# Nanobody recognition of ferrous iron transport protein A

The target is bacterial ferrous iron transport protein A: MSDQCHLACSLLELSPGQEGVVDTLEVEPEDNGRLLRLGLTPGRRITLMRKGHGCIISTAGARIAIDERLAAKIYIVREEEIRQ

The starting nanobody, numbered sequentially along its chain: QVQLVESGGGLVQAGGSLRLSCAASGRISGILALGWFRQAPGKERDIVAAIFKSIEITYYADSVKGRFTISRDNAKNTVYLQMNSLKPEDTAVYYCNARVRSEDGLLPYDSWGQGTQVTVSS

In silico complex, binder last:
């Protein structure tokens, strides 16, 4: 595919510096609970800071490390799709 | 997987209206977002409008904002594109797209319809 996804991108499909809003978290209940306690909920704005096997994102001034397994299941609406 | 079938294209005069439909079937519970793209001759396929699953955001390309409306009928698993005030520049093949979650924990994938022609004459 091209170097950019078009709809409902996972965290793994973003590039460092890209921003967006969390749309859906399709993770197991126990993982969902941990992510919610870190403030990662639908509607939350995030920035991808660094990507390797997993991701480091920034949200509300905090940096959160998310492993690859979870990052693949966290879906983002990119900033360019939100500015409507 | 997910199958998408578009309908509603045709020939219309400038200023006219059309409504496109995209019926989804198969693994529809895996759909994360639905959208319409279009491709004019000699151009790349560009996003027109999208509707997202969870936060219910709709997106419109600047060129169609205020003229086109995307909507969804969950009972029929169908997404619509209402196109008003059509211009010759809207002439293109319109494609329905679904972004679908993968079962294996891999990245989501795209499913595409075969397209429906919209032609707007002067």
């Amino acid at each position: 595919m091209s170097d950019q996804c078009h709809l409902a991108c996972s965290l793994l499909e973003l590039s460092p510096g890209q921003e967006g809003v969390v749309d859906t978290l399709e993770v197991e209940p126990e993982d969902n609970g941990r992510l919610l306690r870190l403030g990662l909920t639908p509607g939350r704005r995030i920035t991808l800071m660094r990507k390797g096997h997993g991701c480091i994102i920034s949200t509300a001034g905090a940096r959160i490390a998310i492993d690859e397994r979870l990052a693949a299941k966290i879906y983002i609406v990119r900033e360019e799709e939100i500015r409507q | 997987q997910v199958q998408l079938v578009e309908s509603g294209g045709g020939l219309v005069q400038a200023g006219g209206s059309l409504r496109l439909s995209c019926a989804a079937s198969g693994r529809i519970s895996g759909i994360l977002a639905l959208g319409w793209f279009r491709q004019a001759p000699g151009k790349e396929r560009d996003i027109v409008a999208a509707i997202f699953k969870s936060i219910e955001i709709t997106y419109y390309a600047d060129s169609v904002k205020g003229r086109f409306t995307i909507s969804r009928d969950n009972a029929k698993n169908t997404v619509y594109l209402q196109m008003n005030s059509l211009k010759p520049e809207d002439t293109a093949v319109y494609y329905c797209n679904a972004r679908v979650r993968s079962e294996d924990g891999l990245l989501p994938y795209d499913s595409w319809g075969q397209g429906t022609q919209v032609t707007v004459s002067s």

All structures and binding effects described here are computed, and none has been measured.

## The contacts around target Leu7, Asp23 and Tyr75

The first trial changes the binder's glycine 35 to valine, and the variant ranks worse than the starting design, which remains the baseline. Gly35, in CDR1, only grazes target Leu7. With valine no reliable complex is predicted, perhaps because a branched side chain lacks room here.

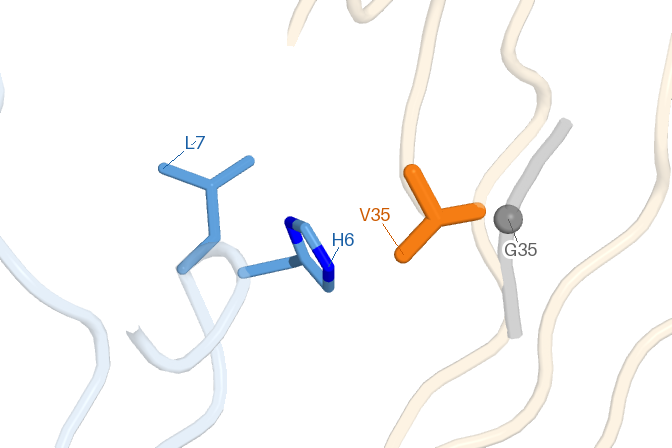
Glycine 35 to valine near target His6 and Leu7, with the old residue gray, the new one orange and the target's residues blue. Dashes in these pictures mark polar contacts in a single prediction; the discussion ignores those that don't recur across predictions.

Replacing serine 54 with aspartate and proline 108 with aspartate is predicted to impair binding severely. In the baseline, Ser54 of CDR2 hydrogen-bonds to target Asp23, and Pro108 of CDR3 rests against target Glu13 and Tyr75. The variant's placement is uncertain. Each new carboxylate could be repelled by an acidic partner, but their effects cannot be separated.

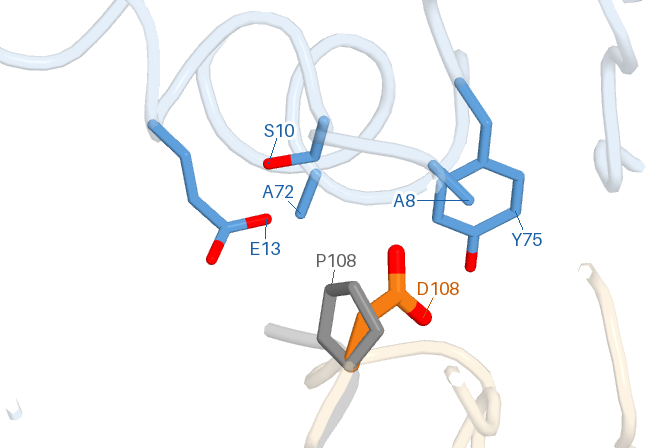
Proline 108 to aspartate, overlaid on the baseline pose near target Glu13 and Tyr75.

Serine 54 to tyrosine leaves the ranking about level and is not kept. Tyrosine retains the backbone hydrogen bond to target Asp23 and loses serine's bond to that residue's backbone. New contact with target Thr24 and a hydrogen bond to Glu26 may compensate.

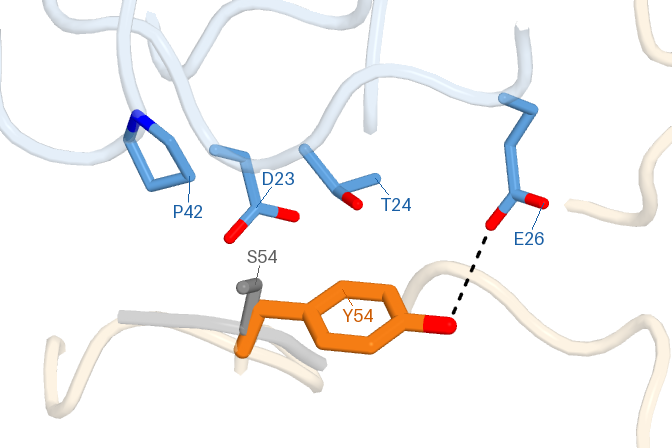
Serine 54 to tyrosine beside target Asp23, Thr24 and Glu26.

With glycine 35 changed to aspartate and arginine 99 to lysine, the design ranks far worse. Arg99, in CDR3, lies against target Leu7 and Ala8, hydrogen-bonds to the Leu7 backbone and forms a salt bridge with Glu13. No dependable pose remains. Lysine keeps the charge with fewer hydrogen-bond donors, while aspartate puts a charge beside a leucine, so either could be responsible.

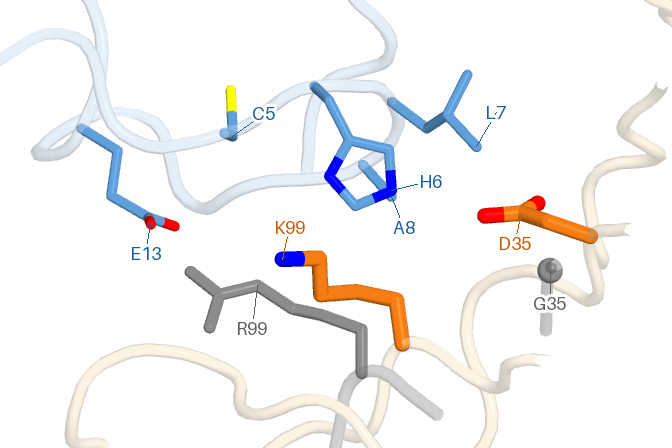
Arginine 99 to lysine and glycine 35 to aspartate near target Leu7, Ala8 and Glu13.

The pairing of tyrosine 59 to leucine with proline 108 to arginine ranks worse. Tyr59, in CDR2, ordinarily leans on target Glu81 and Gln84. Arginine might seem a good partner for target Glu13, but it removes proline's constraint on the loop. The modelled complex is unreliable, and neither replacement can be singled out.

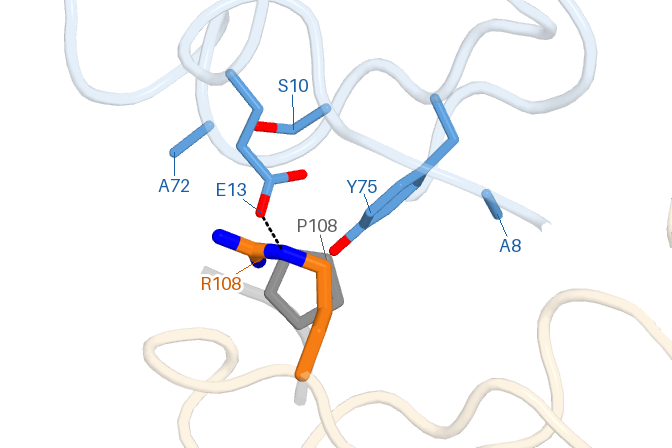
Proline 108 to arginine near target Glu13 and Tyr75.

## CDR2 and the neighbours of target Leu7

Phenylalanine 52 to tyrosine is predicted to improve binding, and it becomes part of the baseline. This CDR2 ring keeps its contacts with target Leu7 and Val77, loses Ala8, and now hydrogen-bonds to Glu81, which it previously only touched. A hydroxyl plausibly suits this border between nonpolar and acidic surface. Elsewhere, binder Leu106 gains contact with target Glu68 and Ala72, while binder Ile55 leaves target Val21.

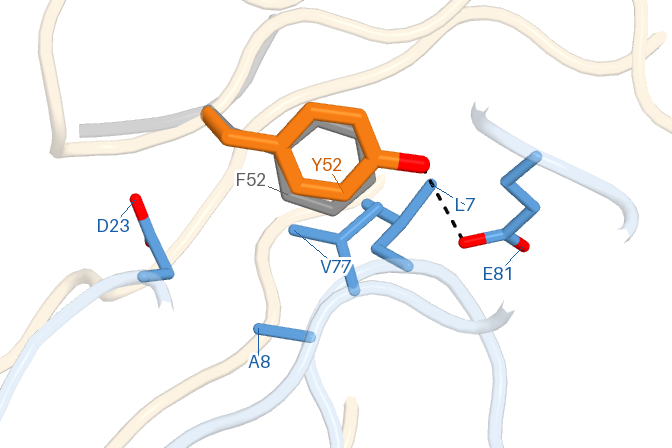
Phenylalanine 52 to tyrosine among target Leu7, Val77 and Glu81.

Changing arginine 99 to tryptophan makes the design rank far worse, with no credible pose. In this baseline, arginine hydrogen-bonds to the backbone of target His6 and Ala8 and pairs with Glu13. A rigid, neutral indole cannot form that salt bridge and probably fits poorly where a flexible chain lay.

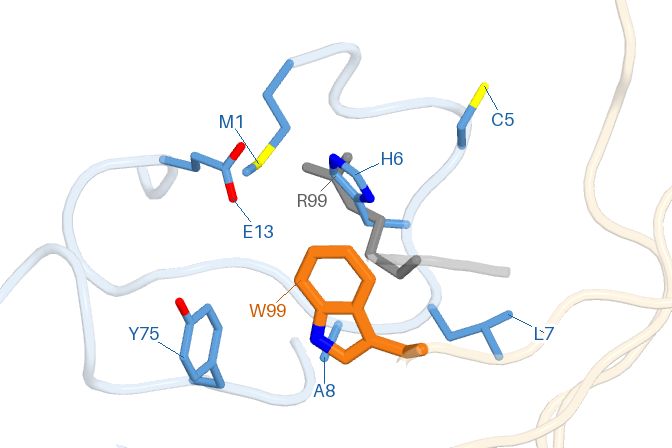
Arginine 99 to tryptophan near target His6, Leu7, Ala8 and Glu13.

Predicted binding is greatly impaired by glycine 35 to isoleucine. As with valine, the binder has no well-defined placement. Although a hydrophobic group beside target Leu7 looks attractive, both results suggest that glycine is useful for the space it leaves.

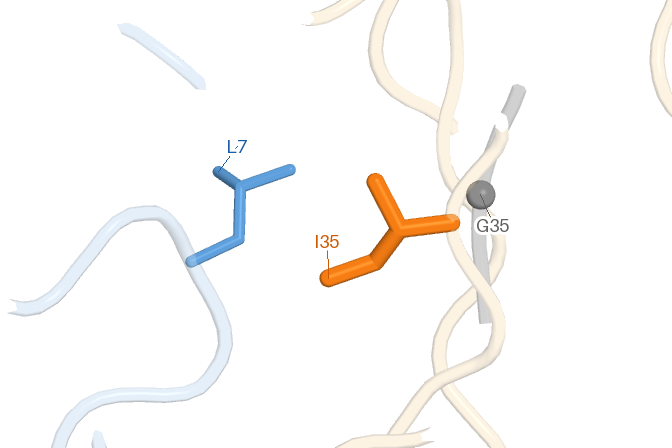
Glycine 35 to isoleucine beside target Leu7.

Together, alanine 33 to glycine and serine 54 to tyrosine rank about the same as the baseline, which stands. Losing the CDR1 methyl group reduces the contact with target Leu7 to a graze, while Tyr54 holds target Asp23 and adds Thr24. Binder Arg45, Ile47 and Gly105 also gain contacts, with target Met1, His6 and Lys73 respectively, without net benefit.

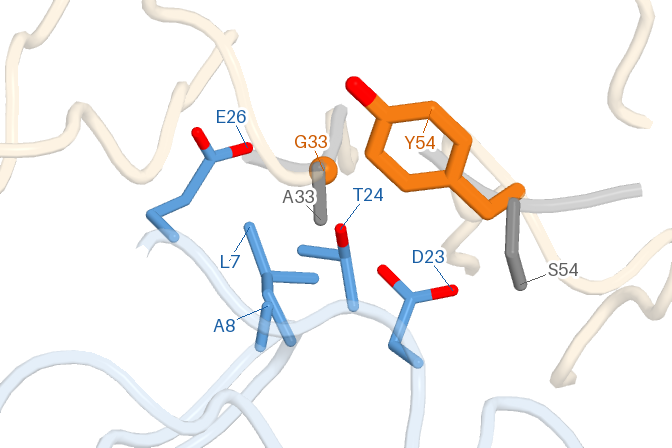
Serine 54 to tyrosine and alanine 33 to glycine near target Leu7, Asp23 and Thr24.

Tyrosine 59 to histidine has no appreciable effect on the ranking and is not adopted. The smaller ring gives up target Glu81 and merely brushes Ile82, suggesting that tyrosine's contact contributes little.

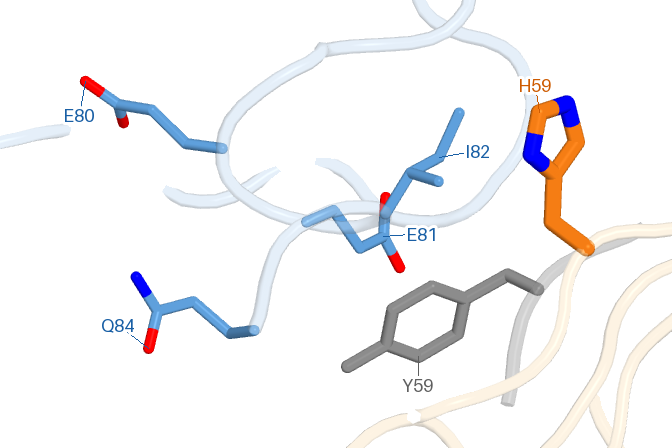
Tyrosine 59 to histidine near target Glu81 and Ile82.

## CDR3 at target Glu13 and Tyr75

The trial of proline 108 to valine ranks far worse. Valine is similarly small and nonpolar, yet the arrangement against target Glu13 and Tyr75 gives way to an uncertain pose. Proline probably matters for shaping the loop as well as for its surface.

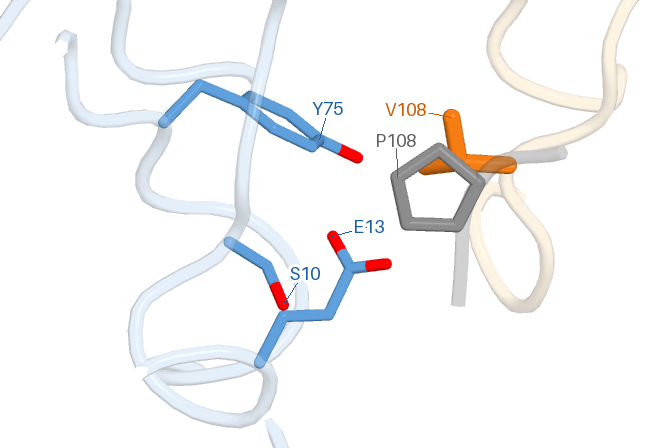
Proline 108 to valine near target Ser10, Glu13 and Tyr75.

Proline 108 to histidine is predicted to impair binding. Histidine touches and hydrogen-bonds to target Tyr75 but loses Glu13. Binder Leu107 also leaves Glu13, and binder Leu106 leaves target Glu68 and Ala72. The new bond, and a new contact between binder Leu32 and target Glu26, apparently cannot offset the disturbed loop.

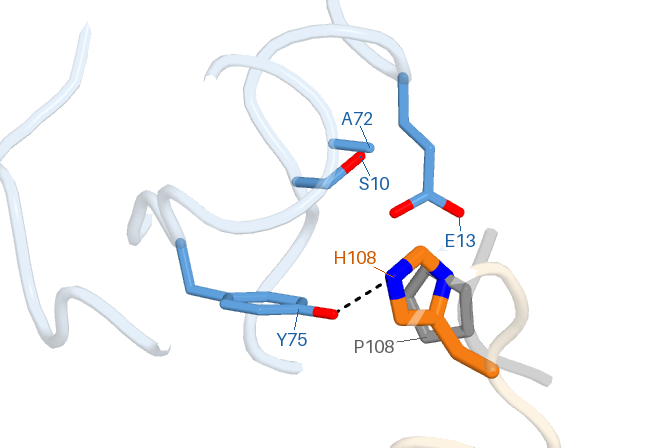
Proline 108 to histidine near target Glu13, Ala72 and Tyr75.

After leucine 107 to tyrosine, the ranking is essentially unchanged, and leucine stays. Both side chains cover target Leu12 and Glu13, so this site seems to accept a larger group without rewarding it. Binder Ile55 also regains target Val21.

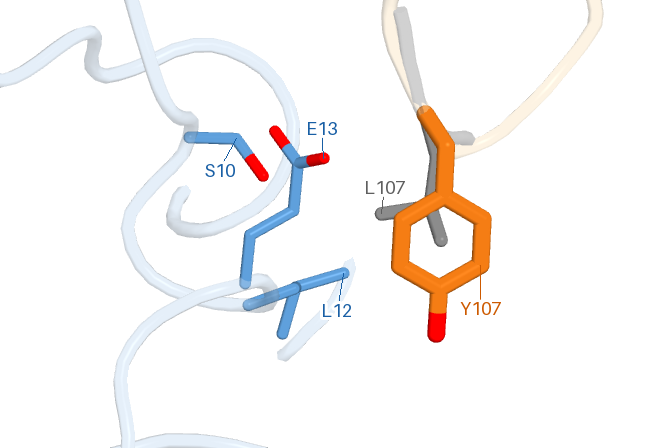
Leucine 107 to tyrosine beside target Leu12 and Glu13.

## CDR1 and CDR2 around target Ala8 and Val77

Tyrosine 52 to asparagine ranks about level with the baseline, so tyrosine is retained. Asparagine loses target Val77 and Glu81 but hydrogen-bonds to Asp23 and the Leu7 backbone. Binder Ala50 and Tyr59 replace Phe37 against target Leu7, while binder Lys53 loses its salt bridge to target Glu26 and binder Ser54 its backbone bond to Asp23. The gains and losses appear to balance.

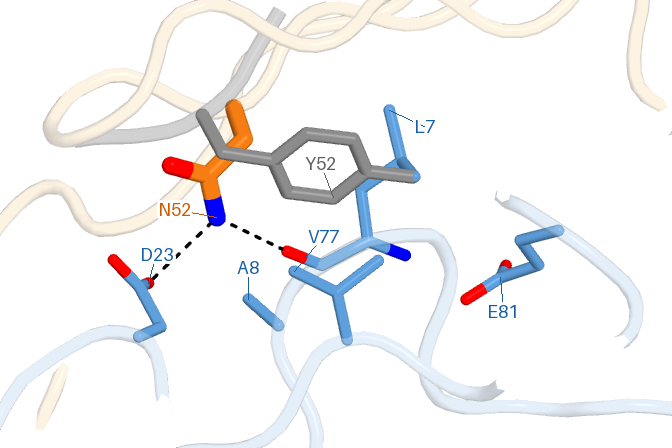
Tyrosine 52 to asparagine among target Leu7, Asp23, Val77 and Glu81.

Combining leucine 32 to tyrosine with threonine 58 to proline ranks better and sets a new baseline. In CDR1, Tyr32 keeps leucine's contact with target Tyr75 and adds contact with Ala8, including a hydrogen bond to its backbone. In CDR2, Thr58 only skimmed target Gln84, and Pro58 has no persistent partner. This trial alone cannot apportion the gain.

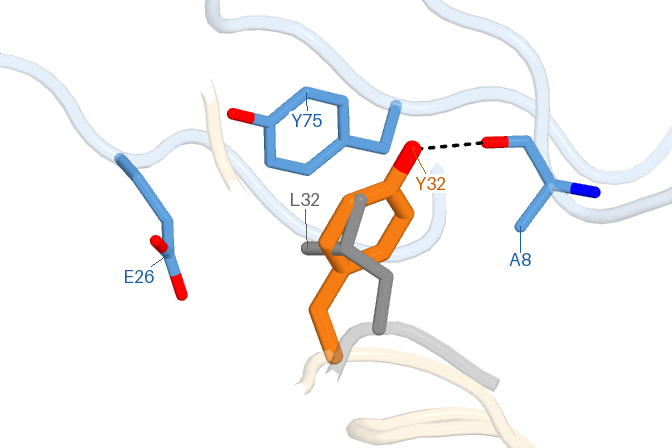
Leucine 32 to tyrosine near target Ala8 and Tyr75.

Isoleucine 55 to methionine, made with arginine 99 to valine, is predicted to impair binding greatly and yields no trustworthy pose. Ile55, in CDR2, sits against target Asp23 and Val77, where a more flexible methionine may fit less well. Valine cannot reproduce arginine's salt bridge to target Glu13. That loss is a plausible cause, though it is not isolated here.

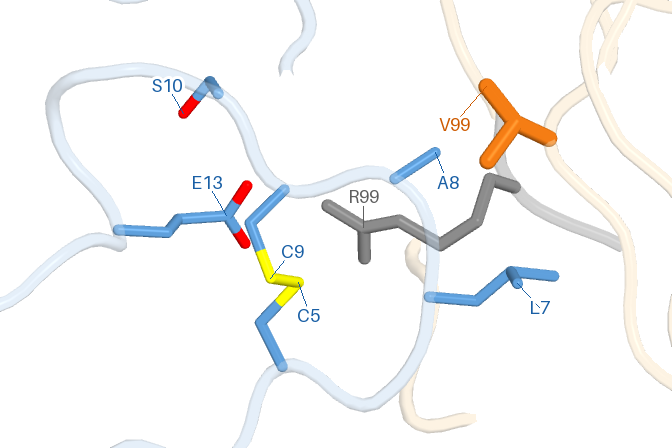
Arginine 99 to valine, overlaid on the baseline pose near target Leu7, Ala8 and Glu13.

Returning tyrosine 32 to leucine is predicted to improve binding, and the replacement is carried forward. Leucine keeps only target Tyr75, giving up the hydrogen bond to Ala8, while binder Phe37, Ile47 and Ile55 gain contacts with target Leu7, Glu81 and Val21 respectively. The design now differs from the baseline before the Tyr32 and Pro58 pair only by Pro58, which therefore earns the credit for that gain. Its contacts do not explain why, though it may stiffen the backbone.

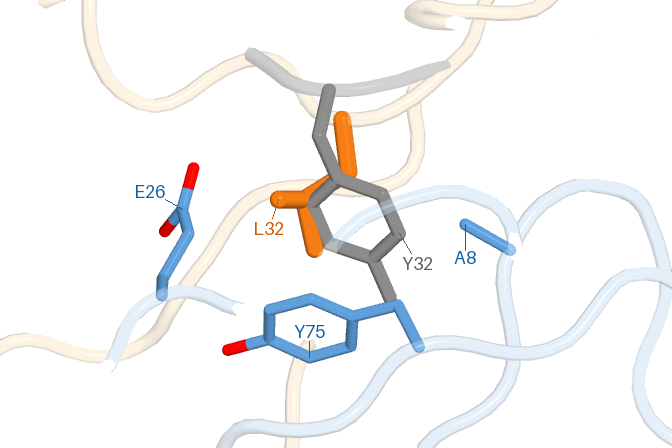
Tyrosine 32 to leucine near target Ala8 and Tyr75.

On this baseline, tyrosine 52 to asparagine ranks far worse and is discarded. Asparagine touches target Val77 and hydrogen-bonds to the backbone of His6 and Ala8, but loses Leu7 and Glu81. Binder Phe37, Ile47 and Asn97 also lose contacts, with target His6, Glu81 and Leu7 respectively. The same replacement was neutral alongside Thr58, so Pro58 may leave the binder less able to adjust to the smaller residue.

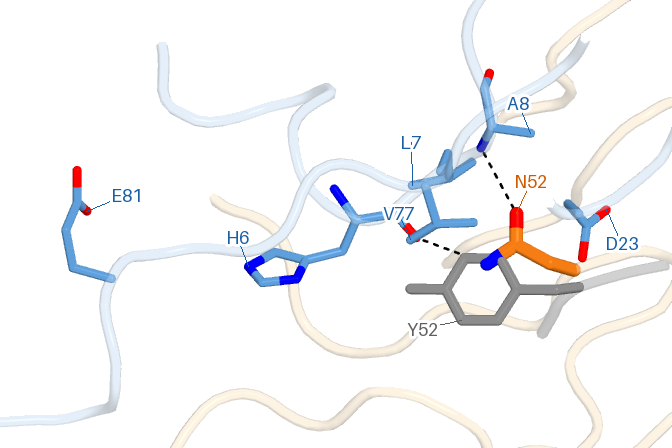
Tyrosine 52 to asparagine near target His6, Leu7, Ala8, Val77 and Glu81.

## The whole interface

The best design carries phenylalanine 52 to tyrosine and threonine 58 to proline. It ranks far better than the start, and its interface is predicted with confidence.

Its sequence is: QVQLVESGGGLVQAGGSLRLSCAASGRISGILALGWFRQAPGKERDIVAAIYKSIEIPYYADSVKGRFTISRDNAKNTVYLQMNSLKPEDTAVYYCNARVRSEDGLLPYDSWGQGTQVTVSS

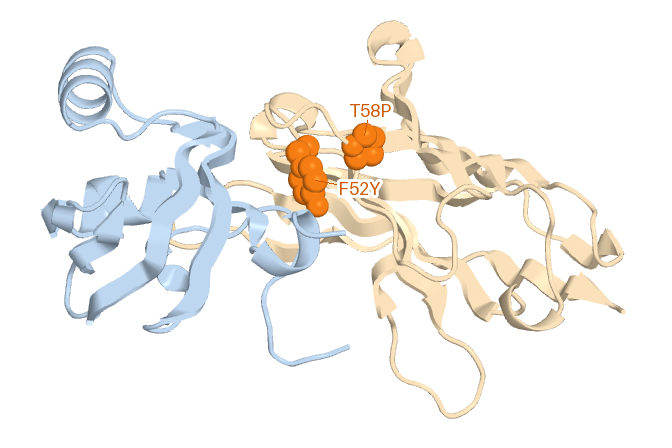
The final complex, with the target pale blue, the binder pale orange and the side chains that differ from the start as orange spheres.

The predictions favor a close, largely nonpolar fit around target Leu7 and Val77, supplied by binder Ala33, Phe37, Tyr52 and Ile55, with the Tyr52 hydroxyl reaching target Glu81. They favor leucine over tyrosine at binder position 32 against target Tyr75, glycine at 35, and proline at 58 and 108, probably for backbone shape.

In the modelled complex, the target's acidic residues meet complementary partners: Glu13 pairs with binder Arg99, Glu26 with binder Lys53 and Arg101, and Asp23 hydrogen-bonds to the binder's 53–55 segment. Binder positions 54, 59 and 107 tolerate some variation.

The predictions argue against branched side chains at 35, against replacing Arg99 or Pro108, and against asparagine at 52 once Pro58 is present. Added aspartates also look unfavorable, although they were tried only alongside other replacements. An extra hydrogen bond appears worthwhile only when the surrounding fit is preserved.